Researcher: The target is ribosomal silencing factor RsfS from unclassified Acidobacteriota.

Target sequence: MRLPVPLDVAVRAALGRKAEDVVVLDLRKAADFADYFVLISGGNQRQLVAIADAVLDALRAEGRRPGHLAGYPRQEWILLDYGGFVVHVFTPRTRAFYDLERLWGGATRVEVAG

Starting antibody Fv, with heavy (HC) and light (LC) chains each numbered sequentially: VH: QVQLQESGPGLVKPSETLSLTCTVSGFPLEFQILHWVRQAPGKGLEWLGVIYLIGLTDYNTPFTSRLTISVDTSKNQFSLKLSSVTAADTAVYYCARKFRSSLAHWGQGTLVTVSS VL: EIVLTQSPDFQSVTPKEKVTITCRASQSEESKFHWYQQKPDQSPKLLIKHSSESLSGIPSRFSGSGSGTDFTLTINSLEAEDAATYYCQQVPNSTYTFGQGTKLEIK

The predicted pose of the binder on its target:
């Protein structure tokens, strides 16, 4: 399955910063508050910021800025809201605690190439 | 049927804190993304801020020192507090739910007047 | 920080007239614009999303267009019920910014 270009840009930027467990949830049939979630793990808070910065920079080069940043730069869950899609960068512990994949079990997972 | 309903005091004295709630009915609250928007009489819409379920927030820059948005999932309620109010804070206050990239679901609004 | 400027601020219009409202962003970004309608004493209603996408239940006389910094809302054959204030909104950007509004009144 091909990702929309801005999601592909975000995913590639995250992988370039050694991000782990990158998952895209297609919410278009499961929820109405966003079309996609991009879920990304980083090993520690400093790596979360590095990943978030890489995503912000890559999408800015594509003419896109987030409408909002939450949890940046100090929390273990950083959220970048691009309107139609939302990027989540968290530690594995925080990600497991909130378990967004399970909460929207009706969402389609999109395999990340690469 | 999905409904959003704002509730608040109607009248607040200058320098005090304006407190509002938004009660959500007709759908699950588990990961709602809620915005607050206000409209001064005869003026346009002014975005105040957003809350993501776990309490992650982002606020419009002029309000960062005065605004607190929170959620109480046990009451199915979102709350707004705006401290140190003046007459300039007199407005109709709306809560609105994110629908994709837009604000498609709005409450009816509640007027708050800041007056002595 | 992006400012959205609408034109005109106010327009007195005749039924069946074609009406065009513009929204200009202070910075060019790859972003989408939404249009909202607000009738007197009502909350805003989403009319057009992503600059030009129609929504279910919105009359076909409403259409949107534009790119870059300039976007328009067109009402092809105005009806009396279309008297309202119209707002543009740019998303995604640093804020969910609204234009100052355009009020349409029937002559």
């Amino acid at each position: 399955m091909r990702l929309p270009v801005p999601l592909d840009v975000a995913v590639r930027a995250a992988l370039g910063r050694k991000a782990e467990d990158v998952v895209v949830l297609d919410l278009r049939k499961a929820a109405d508050f966003a079309d996609y979630f991009v879920l990304i793990s980083g090993g520690n808070q400093r790596q979360l910021v590095a990943i978030a910065d890489a995503v912000l920079d890559a999408l800015r080069a594509e003419g896109r800025r987030p409408g909002h940043l939450a949890g940046y730069p100090r929390q273990e869950w950083i959220l970048l809201d691009y309107g139609g899609f939302v990027v989540h960068v968290f530690t594995p512990r925080t990600r497991a605690f909130y378990d967004l994949e399970r909460l929207w079990g009706g969402a389609t997972r999109v395999e990340v190439a690469g | 049927q999905v409904q959003l309903q704002e509730s608040g005091p109607g009248l607040v004295k200058p320098s005090e804190t304006l407190s509002l709630t938004c009660t959500v009915s007709g759908f699950p609250l588990e990961f709602q993304i809620l915005h607050w928007v206000r409209q001064a009489p005869g003026k346009g819409l002014e975005w105040l801020g957003v809350i993501y379920l776990i309490g992650l927030t982002d606020y419009n820059t002029p309000f960062t020192s005065r605004l607190t948005i929170s959620v109480d999932t046990s009451k199915n309620q979102f709350s707004l507090k705006l401290s140190s109010v003046t007459a300039a804070d007199t407005a109709v206050y709306y809560c609105a739910r994110k629908f994709r990239s837009s604000l498609a679901h709005w409450g009816q609004g509640t007027l708050v007047t800041v007056s002595s | 920080e992006i400012v959205l400027t609408q034109s005109p601020d106010f327009q007195s219009v005749t039924p069946k007239e074609k009406v065009t409202i513009t929204c200009r962003a202070s910075q060019s970004e790859e972003s989408k614009f939404h249009w909202y309608q607000q009738k007197p004493d009502q909350s805003p209603k989403l009319l057009i999303k992503h600059s030009s996408e129609s929504l279910s239940g919105i009359p076909s006389r409403f259409s949107g267009s534009g790119s870059g910094t300039d976007f328009t809302l067109t009402i092809n054959s105005l009806e009396a019920e279309d008297a309202a204030t119209y707002y543009c909104q740019q998303v995604p950007n640093s804020t969910y910014t609204f234009g100052q509004g355009t009020k349409l009144e029937i002559k």

Modeller: All structures and binding outcomes here are computed, not measured.

Researcher: What does HC Arg97 to Ala do?

Modeller: It comes out far behind the starting design in the prediction. Arg97, in CDR-H3, forms a salt bridge with target Asp32. Losing that charge pair is a plausible cause, though the alanine candidate cannot be placed reliably on the target.

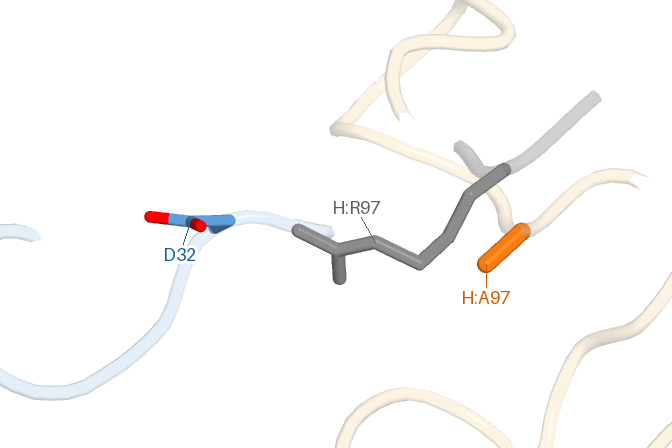
HC Arg97 to Ala beside target Asp32, with the old side chain gray, the new one orange and the target blue. The close-ups each come from a single predicted structure, whose polar contacts are dashed; the text follows the consensus of the predictions, so the two can differ.

Researcher: And HC Phe31 to Arg, in CDR-H1?

Modeller: The predicted effect is neutral, so the starting design remains the current lead. Both side chains rest against target Leu103 and Trp104, and arginine adds a hydrogen bond to the Leu103 backbone without evident benefit.

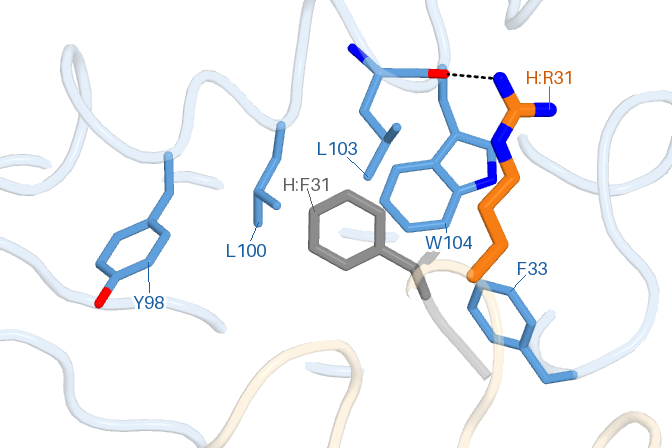
HC Phe31 to Arg near target Leu103 and Trp104.

Researcher: What about HC Glu30 to Gly with LC Val91 to Asn?

Modeller: The pair is favored by the calculation and becomes the current lead. HC position 30 makes no lasting contact either way. In CDR-L3, Val91 grazes target Gly83, whereas Asn91 sits against target Gly67. HC Lys98 also gains a salt bridge to target Asp81, while HC Arg100 loses hydrogen bonds to the target backbone. Neither mutation can be credited alone.

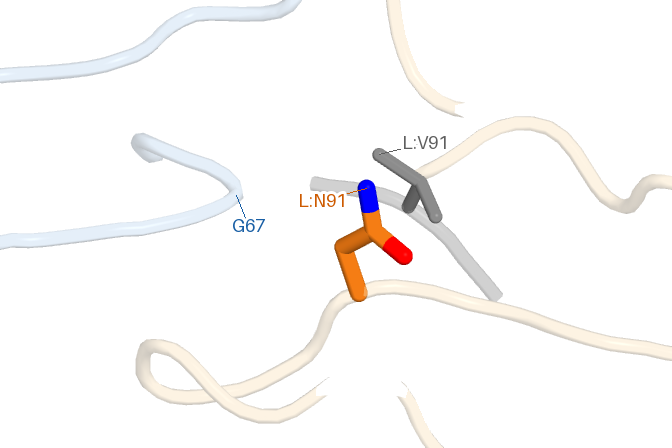
LC Val91 to Asn beside target Gly67, with the old binder overlaid on the new pose.

Researcher: How about HC Ile33 to Phe with HC Leu56 to Gln?

Modeller: The calculation strongly disfavors this candidate and yields no dependable pose. In the current lead, Ile33 touches target Phe33, and Leu56 lies against target Ala70, Trp77 and Leu79. Either extra bulk or added polarity could spoil these hydrophobic contacts.

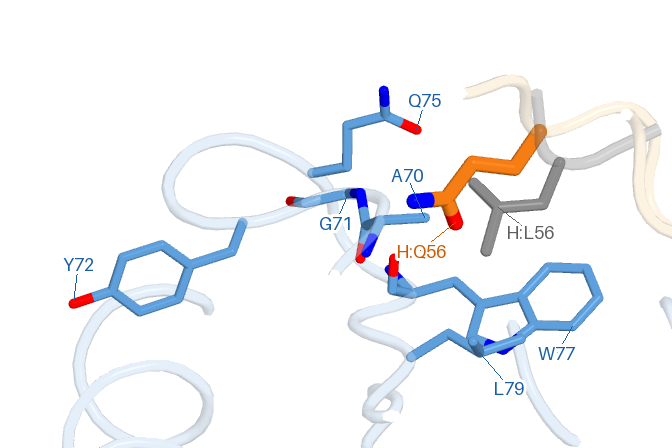
HC Leu56 to Gln, overlaid on the earlier pose, near target Ala70, Trp77 and Leu79.

Researcher: LC Asn93 to Pro, in CDR-L3?

Modeller: The predicted effect is negative. Asn93 has no persistent contact, and proline only skims target Arg65 through Leu69. Neighboring LC Ser94 loses its contact with target His68 and its hydrogen bond to the Leu69 backbone, suggesting that the rigid proline distorts the loop.

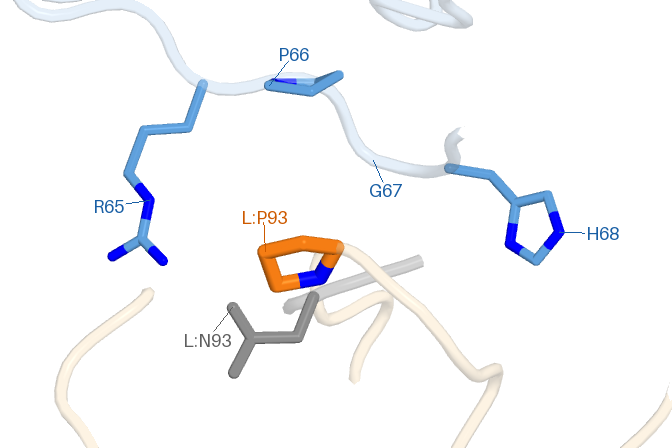
LC Asn93 to Pro alongside target Arg65 through His68.

Researcher: What happens with HC Asp58 to Phe, in CDR-H2?

Modeller: It falls far behind in the prediction. Aspartate touches and hydrogen-bonds to target His68, whereas phenylalanine lies against target Leu69 and Ala70. The ring cannot supply that bond and may be too bulky.

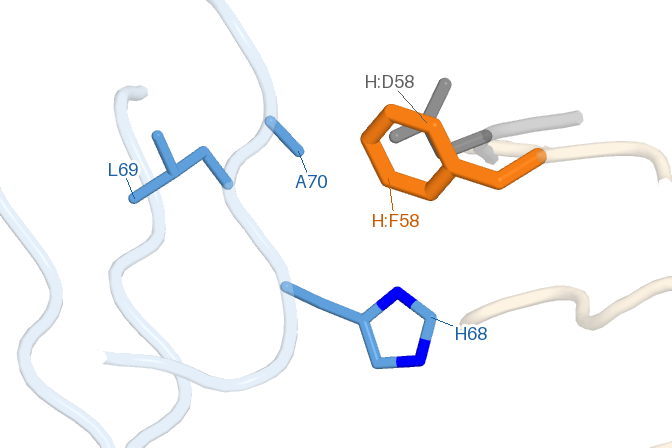
HC Asp58 to Phe near target His68, Leu69 and Ala70.

Researcher: And HC Lys98 to Val, in CDR-H3?

Modeller: The predicted effect is strongly negative. Lysine pairs with target Asp81 and hydrogen-bonds to the backbone of target Phe33 and Gly83. Short, uncharged valine hardly reaches Phe33 and Asp81, which probably explains the drop.

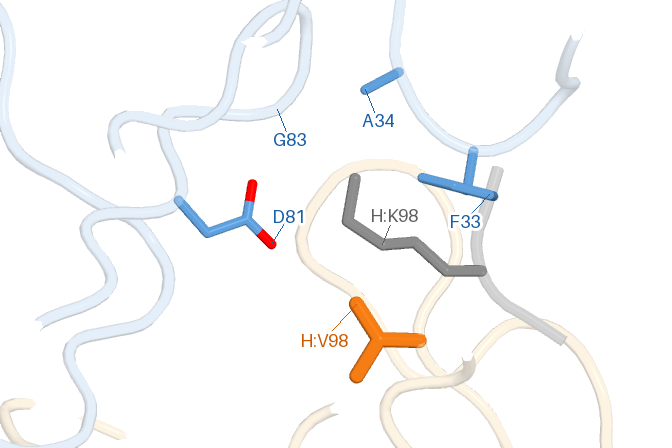
HC Lys98 to Val among target Phe33, Asp81 and Gly83.

Researcher: How does HC Phe31 to Lys fare?

Modeller: It comes out ahead in the prediction and is carried forward. Phenylalanine here touches only target Leu103, while lysine also reaches Trp104 and hydrogen-bonds to the Leu103 backbone. Arginine makes the same contacts in the starting design without a gain, so contacts alone don't explain the difference.

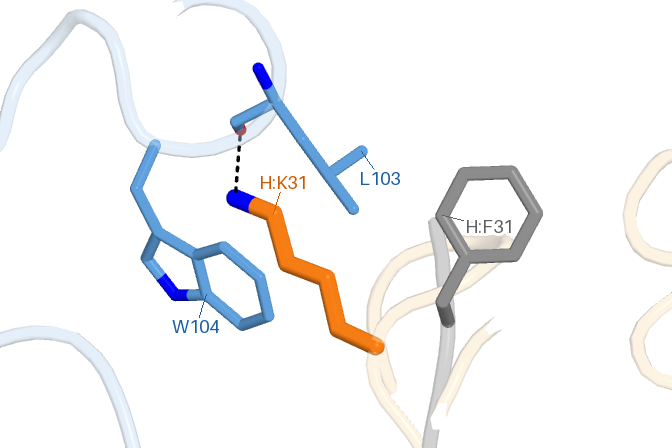
HC Phe31 to Lys beside target Leu103 and Trp104.

Researcher: What about LC Lys32 to Tyr, in CDR-L1?

Modeller: The calculation favors it, making this the current lead. Lysine hydrogen-bonds to the backbone of target Arg65 and touches Pro66 and Gly67. Tyrosine keeps those contacts, adds packing against Arg65 and bonds to the Gly67 backbone, as LC Asn91 now does too. A flat ring with a hydroxyl seems to suit this target loop.

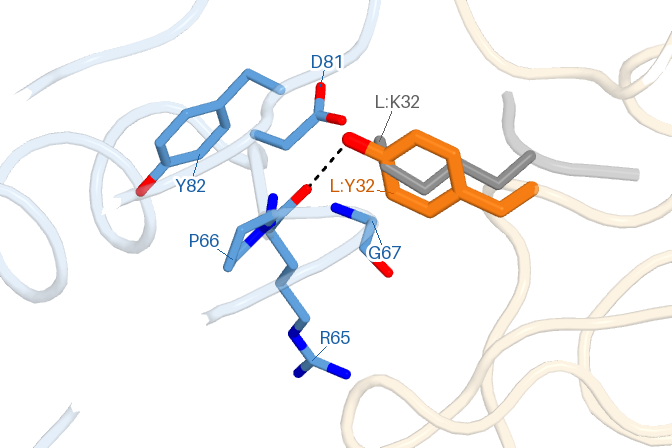
LC Lys32 to Tyr near target Arg65, Pro66 and Gly67.

Researcher: HC Leu53 to Tyr, in CDR-H2?

Modeller: The predicted effect is positive, and the mutation is kept. Leucine nestles among target Phe37, Trp77, Leu100 and Trp104. Tyrosine retains these and reaches target Phe33 and His88, hydrogen-bonding to the histidine. It likely fills this largely aromatic pocket better while giving its hydroxyl a partner.

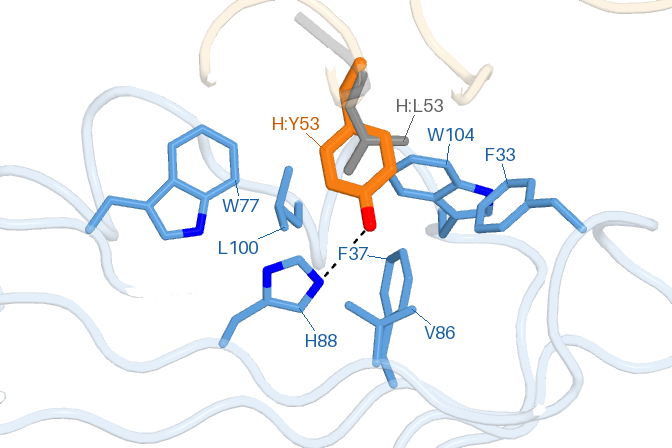
HC Leu53 to Tyr among target Phe33, Phe37, Trp77, His88, Leu100 and Trp104.

Researcher: And HC Tyr53 to Arg with LC Ser28 to His?

Modeller: This candidate lands far behind in the prediction. Arginine touches target Trp77, Leu100 and Leu103 but gives up Phe33, Phe37, His88 and Trp104. LC position 28 has no stable contact in either form. A charge in the hydrophobic pocket is the likelier cause, though the mutations aren't separated.

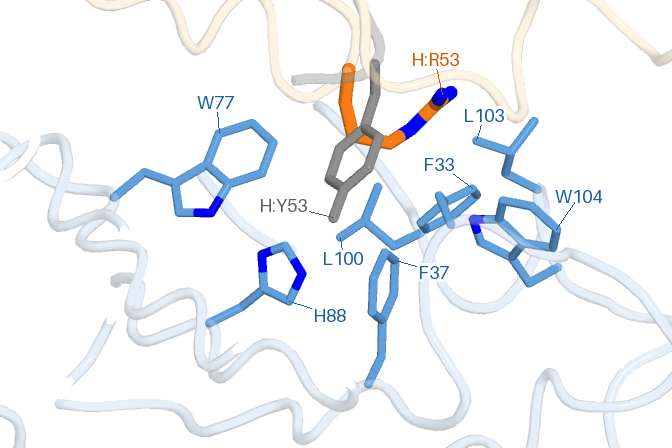
HC Tyr53 to Arg among target Phe37, Trp77, His88, Leu100 and Leu103.

Researcher: What does HC Lys98 to Arg do?

Modeller: It comes out level in the prediction, so lysine stays. Arginine preserves the salt bridge to target Asp81 and the bonds to the Phe33 and Gly83 backbone. Set beside valine, this suggests the position needs length and positive charge.

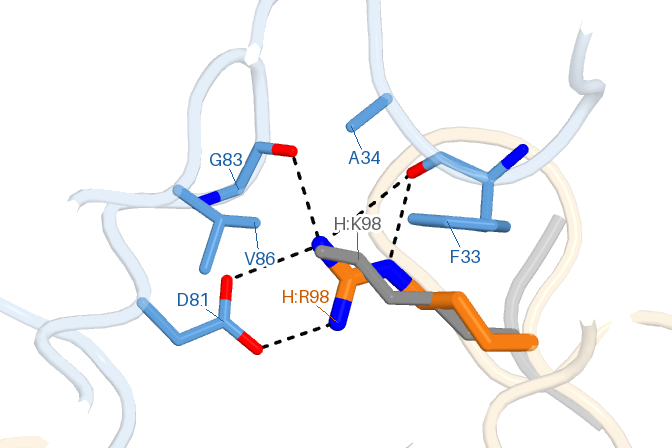
HC Lys98 to Arg among target Phe33, Asp81 and Gly83.

Researcher: How about LC Asn93 to Asp?

Modeller: The calculation has no real preference, and asparagine stays. In the current lead, its backbone hydrogen-bonds to target Pro66 and Gly67. With aspartate, the backbone partners are Pro66, His68 and Leu69, and a salt bridge forms to target Arg65. LC Ser94 loses hydrogen bonds, perhaps offsetting that gain.

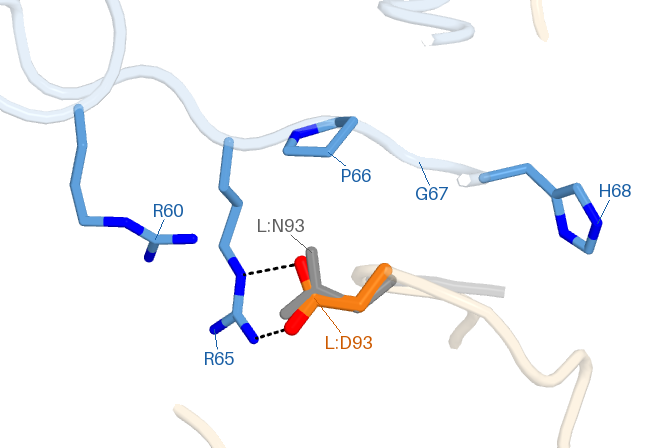
LC Asn93 to Asp alongside target Arg65 through His68.

Researcher: HC Tyr52 to Met, in CDR-H2?

Modeller: It is heavily disfavored by the calculation. Tyrosine contacts target His68, Leu79 and Asp81, hydrogen-bonding to the aspartate. Methionine touches His68, Ala70 and Leu79 but loses Asp81, while HC Lys98 and Ser101 lose contacts with target Gly83. The hydroxyl probably matters, and the ring may too.

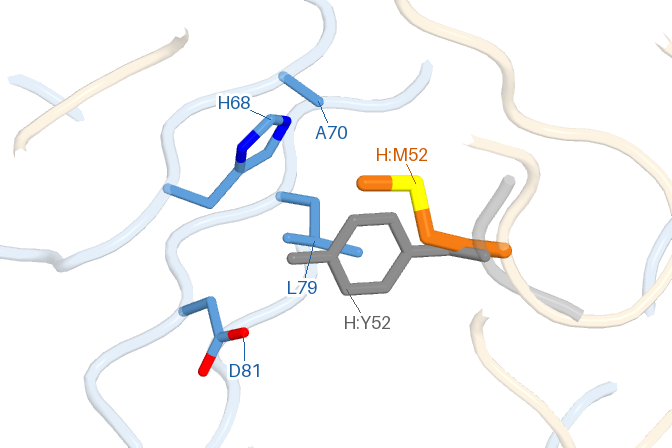
HC Tyr52 to Met near target His68, Ala70, Leu79 and Asp81.

Researcher: And HC Asp58 to Ser?

Modeller: The predicted effect is negligible, leaving the current lead unchanged. Like aspartate, serine touches and hydrogen-bonds to target His68. Given the phenylalanine result, a small polar side chain appears to matter more than charge.

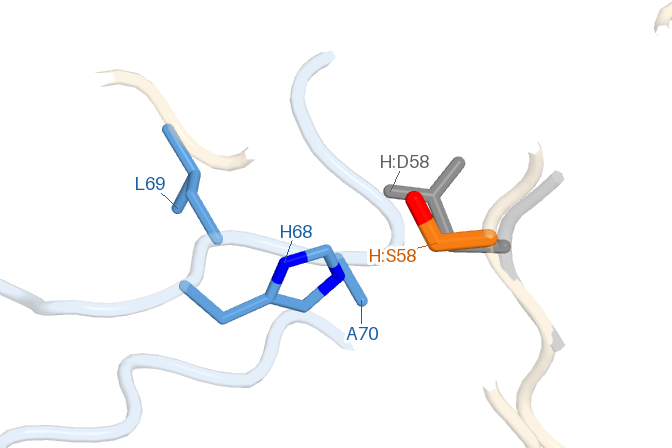
HC Asp58 to Ser near target His68, Leu69 and Ala70.

Researcher: What about HC Phe99 to Lys with LC Thr95 to Ser?

Modeller: The pair roughly ties in the prediction and isn't kept. Either side chain at HC position 99 rests against target Asp32, and LC position 95 has no regular contact before or after. HC Lys98 loses its bonds to the target backbone at no apparent net cost.

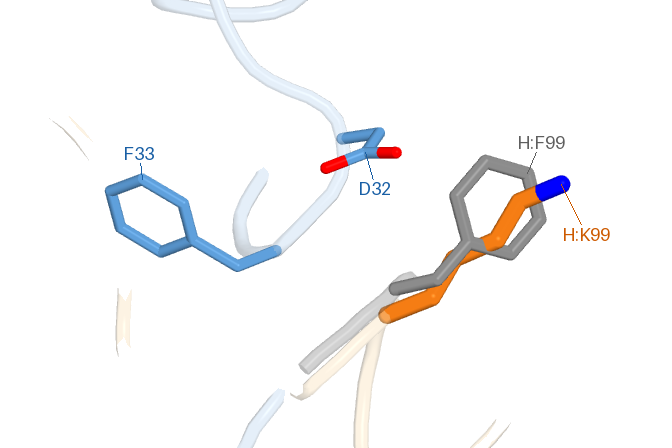
HC Phe99 to Lys beside target Asp32 and Phe33.

Researcher: How does LC Pro92 to Asp fare?

Modeller: It is neither favored nor disfavored, so proline stays. Proline brushes target Pro66 and Gly67, and aspartate brushes Gly67 and His68. Such light contact may explain the tolerance.

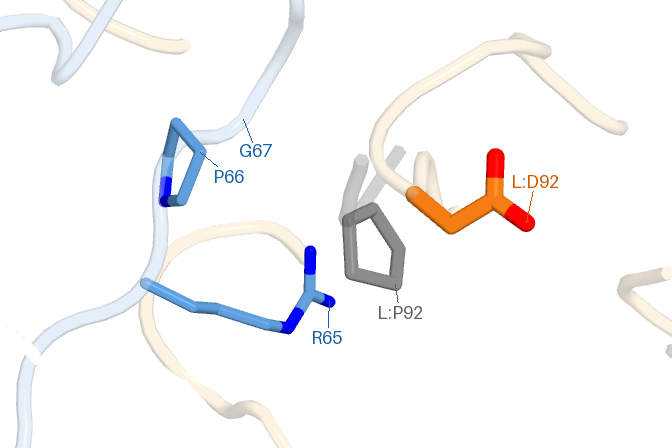
LC Pro92 to Asp near target Arg65, Pro66 and Gly67.

Researcher: Which design is best overall?

Modeller: The one carrying HC Glu30 to Gly, Phe31 to Lys and Leu53 to Tyr, plus LC Lys32 to Tyr and Val91 to Asn. It comes out far ahead of the start in the prediction, with a confidently modelled interface.

Its sequence: VH: QVQLQESGPGLVKPSETLSLTCTVSGFPLGKQILHWVRQAPGKGLEWLGVIYYIGLTDYNTPFTSRLTISVDTSKNQFSLKLSSVTAADTAVYYCARKFRSSLAHWGQGTLVTVSS VL: EIVLTQSPDFQSVTPKEKVTITCRASQSEESYFHWYQQKPDQSPKLLIKHSSESLSGIPSRFSGSGSGTDFTLTINSLEAEDAATYYCQQNPNSTYTFGQGTKLEIK

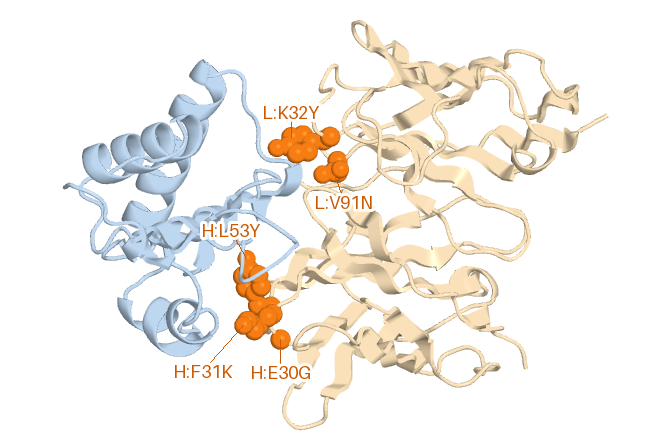
The whole final complex, with the target pale blue, the binder pale orange and the mutated side chains as orange spheres.

Researcher: What does this target want from a binder?

Modeller: The predictions favor tyrosine at HC 53, filling the target's aromatic pocket and bonding to His88, and at LC 32, lying along target Arg65 through Gly67. Around target Asp81, they favor HC Tyr52 and a long, positive side chain at HC 98. They also prefer HC Arg97 opposite target Asp32, a small hydrogen-bonding residue at HC 58 for target His68, and HC Lys31 beside target Leu103 and Trp104. HC Gly30 and LC Asn91 are supported only as a pair.

The calculations disfavor small nonpolar residues at HC 97 or 98, methionine at HC 52, phenylalanine at HC 58 and proline at LC 93. Paired mutations also suggest, less certainly, avoiding charge at HC 53 and keeping HC Ile33 and Leu56 against their hydrophobic partners.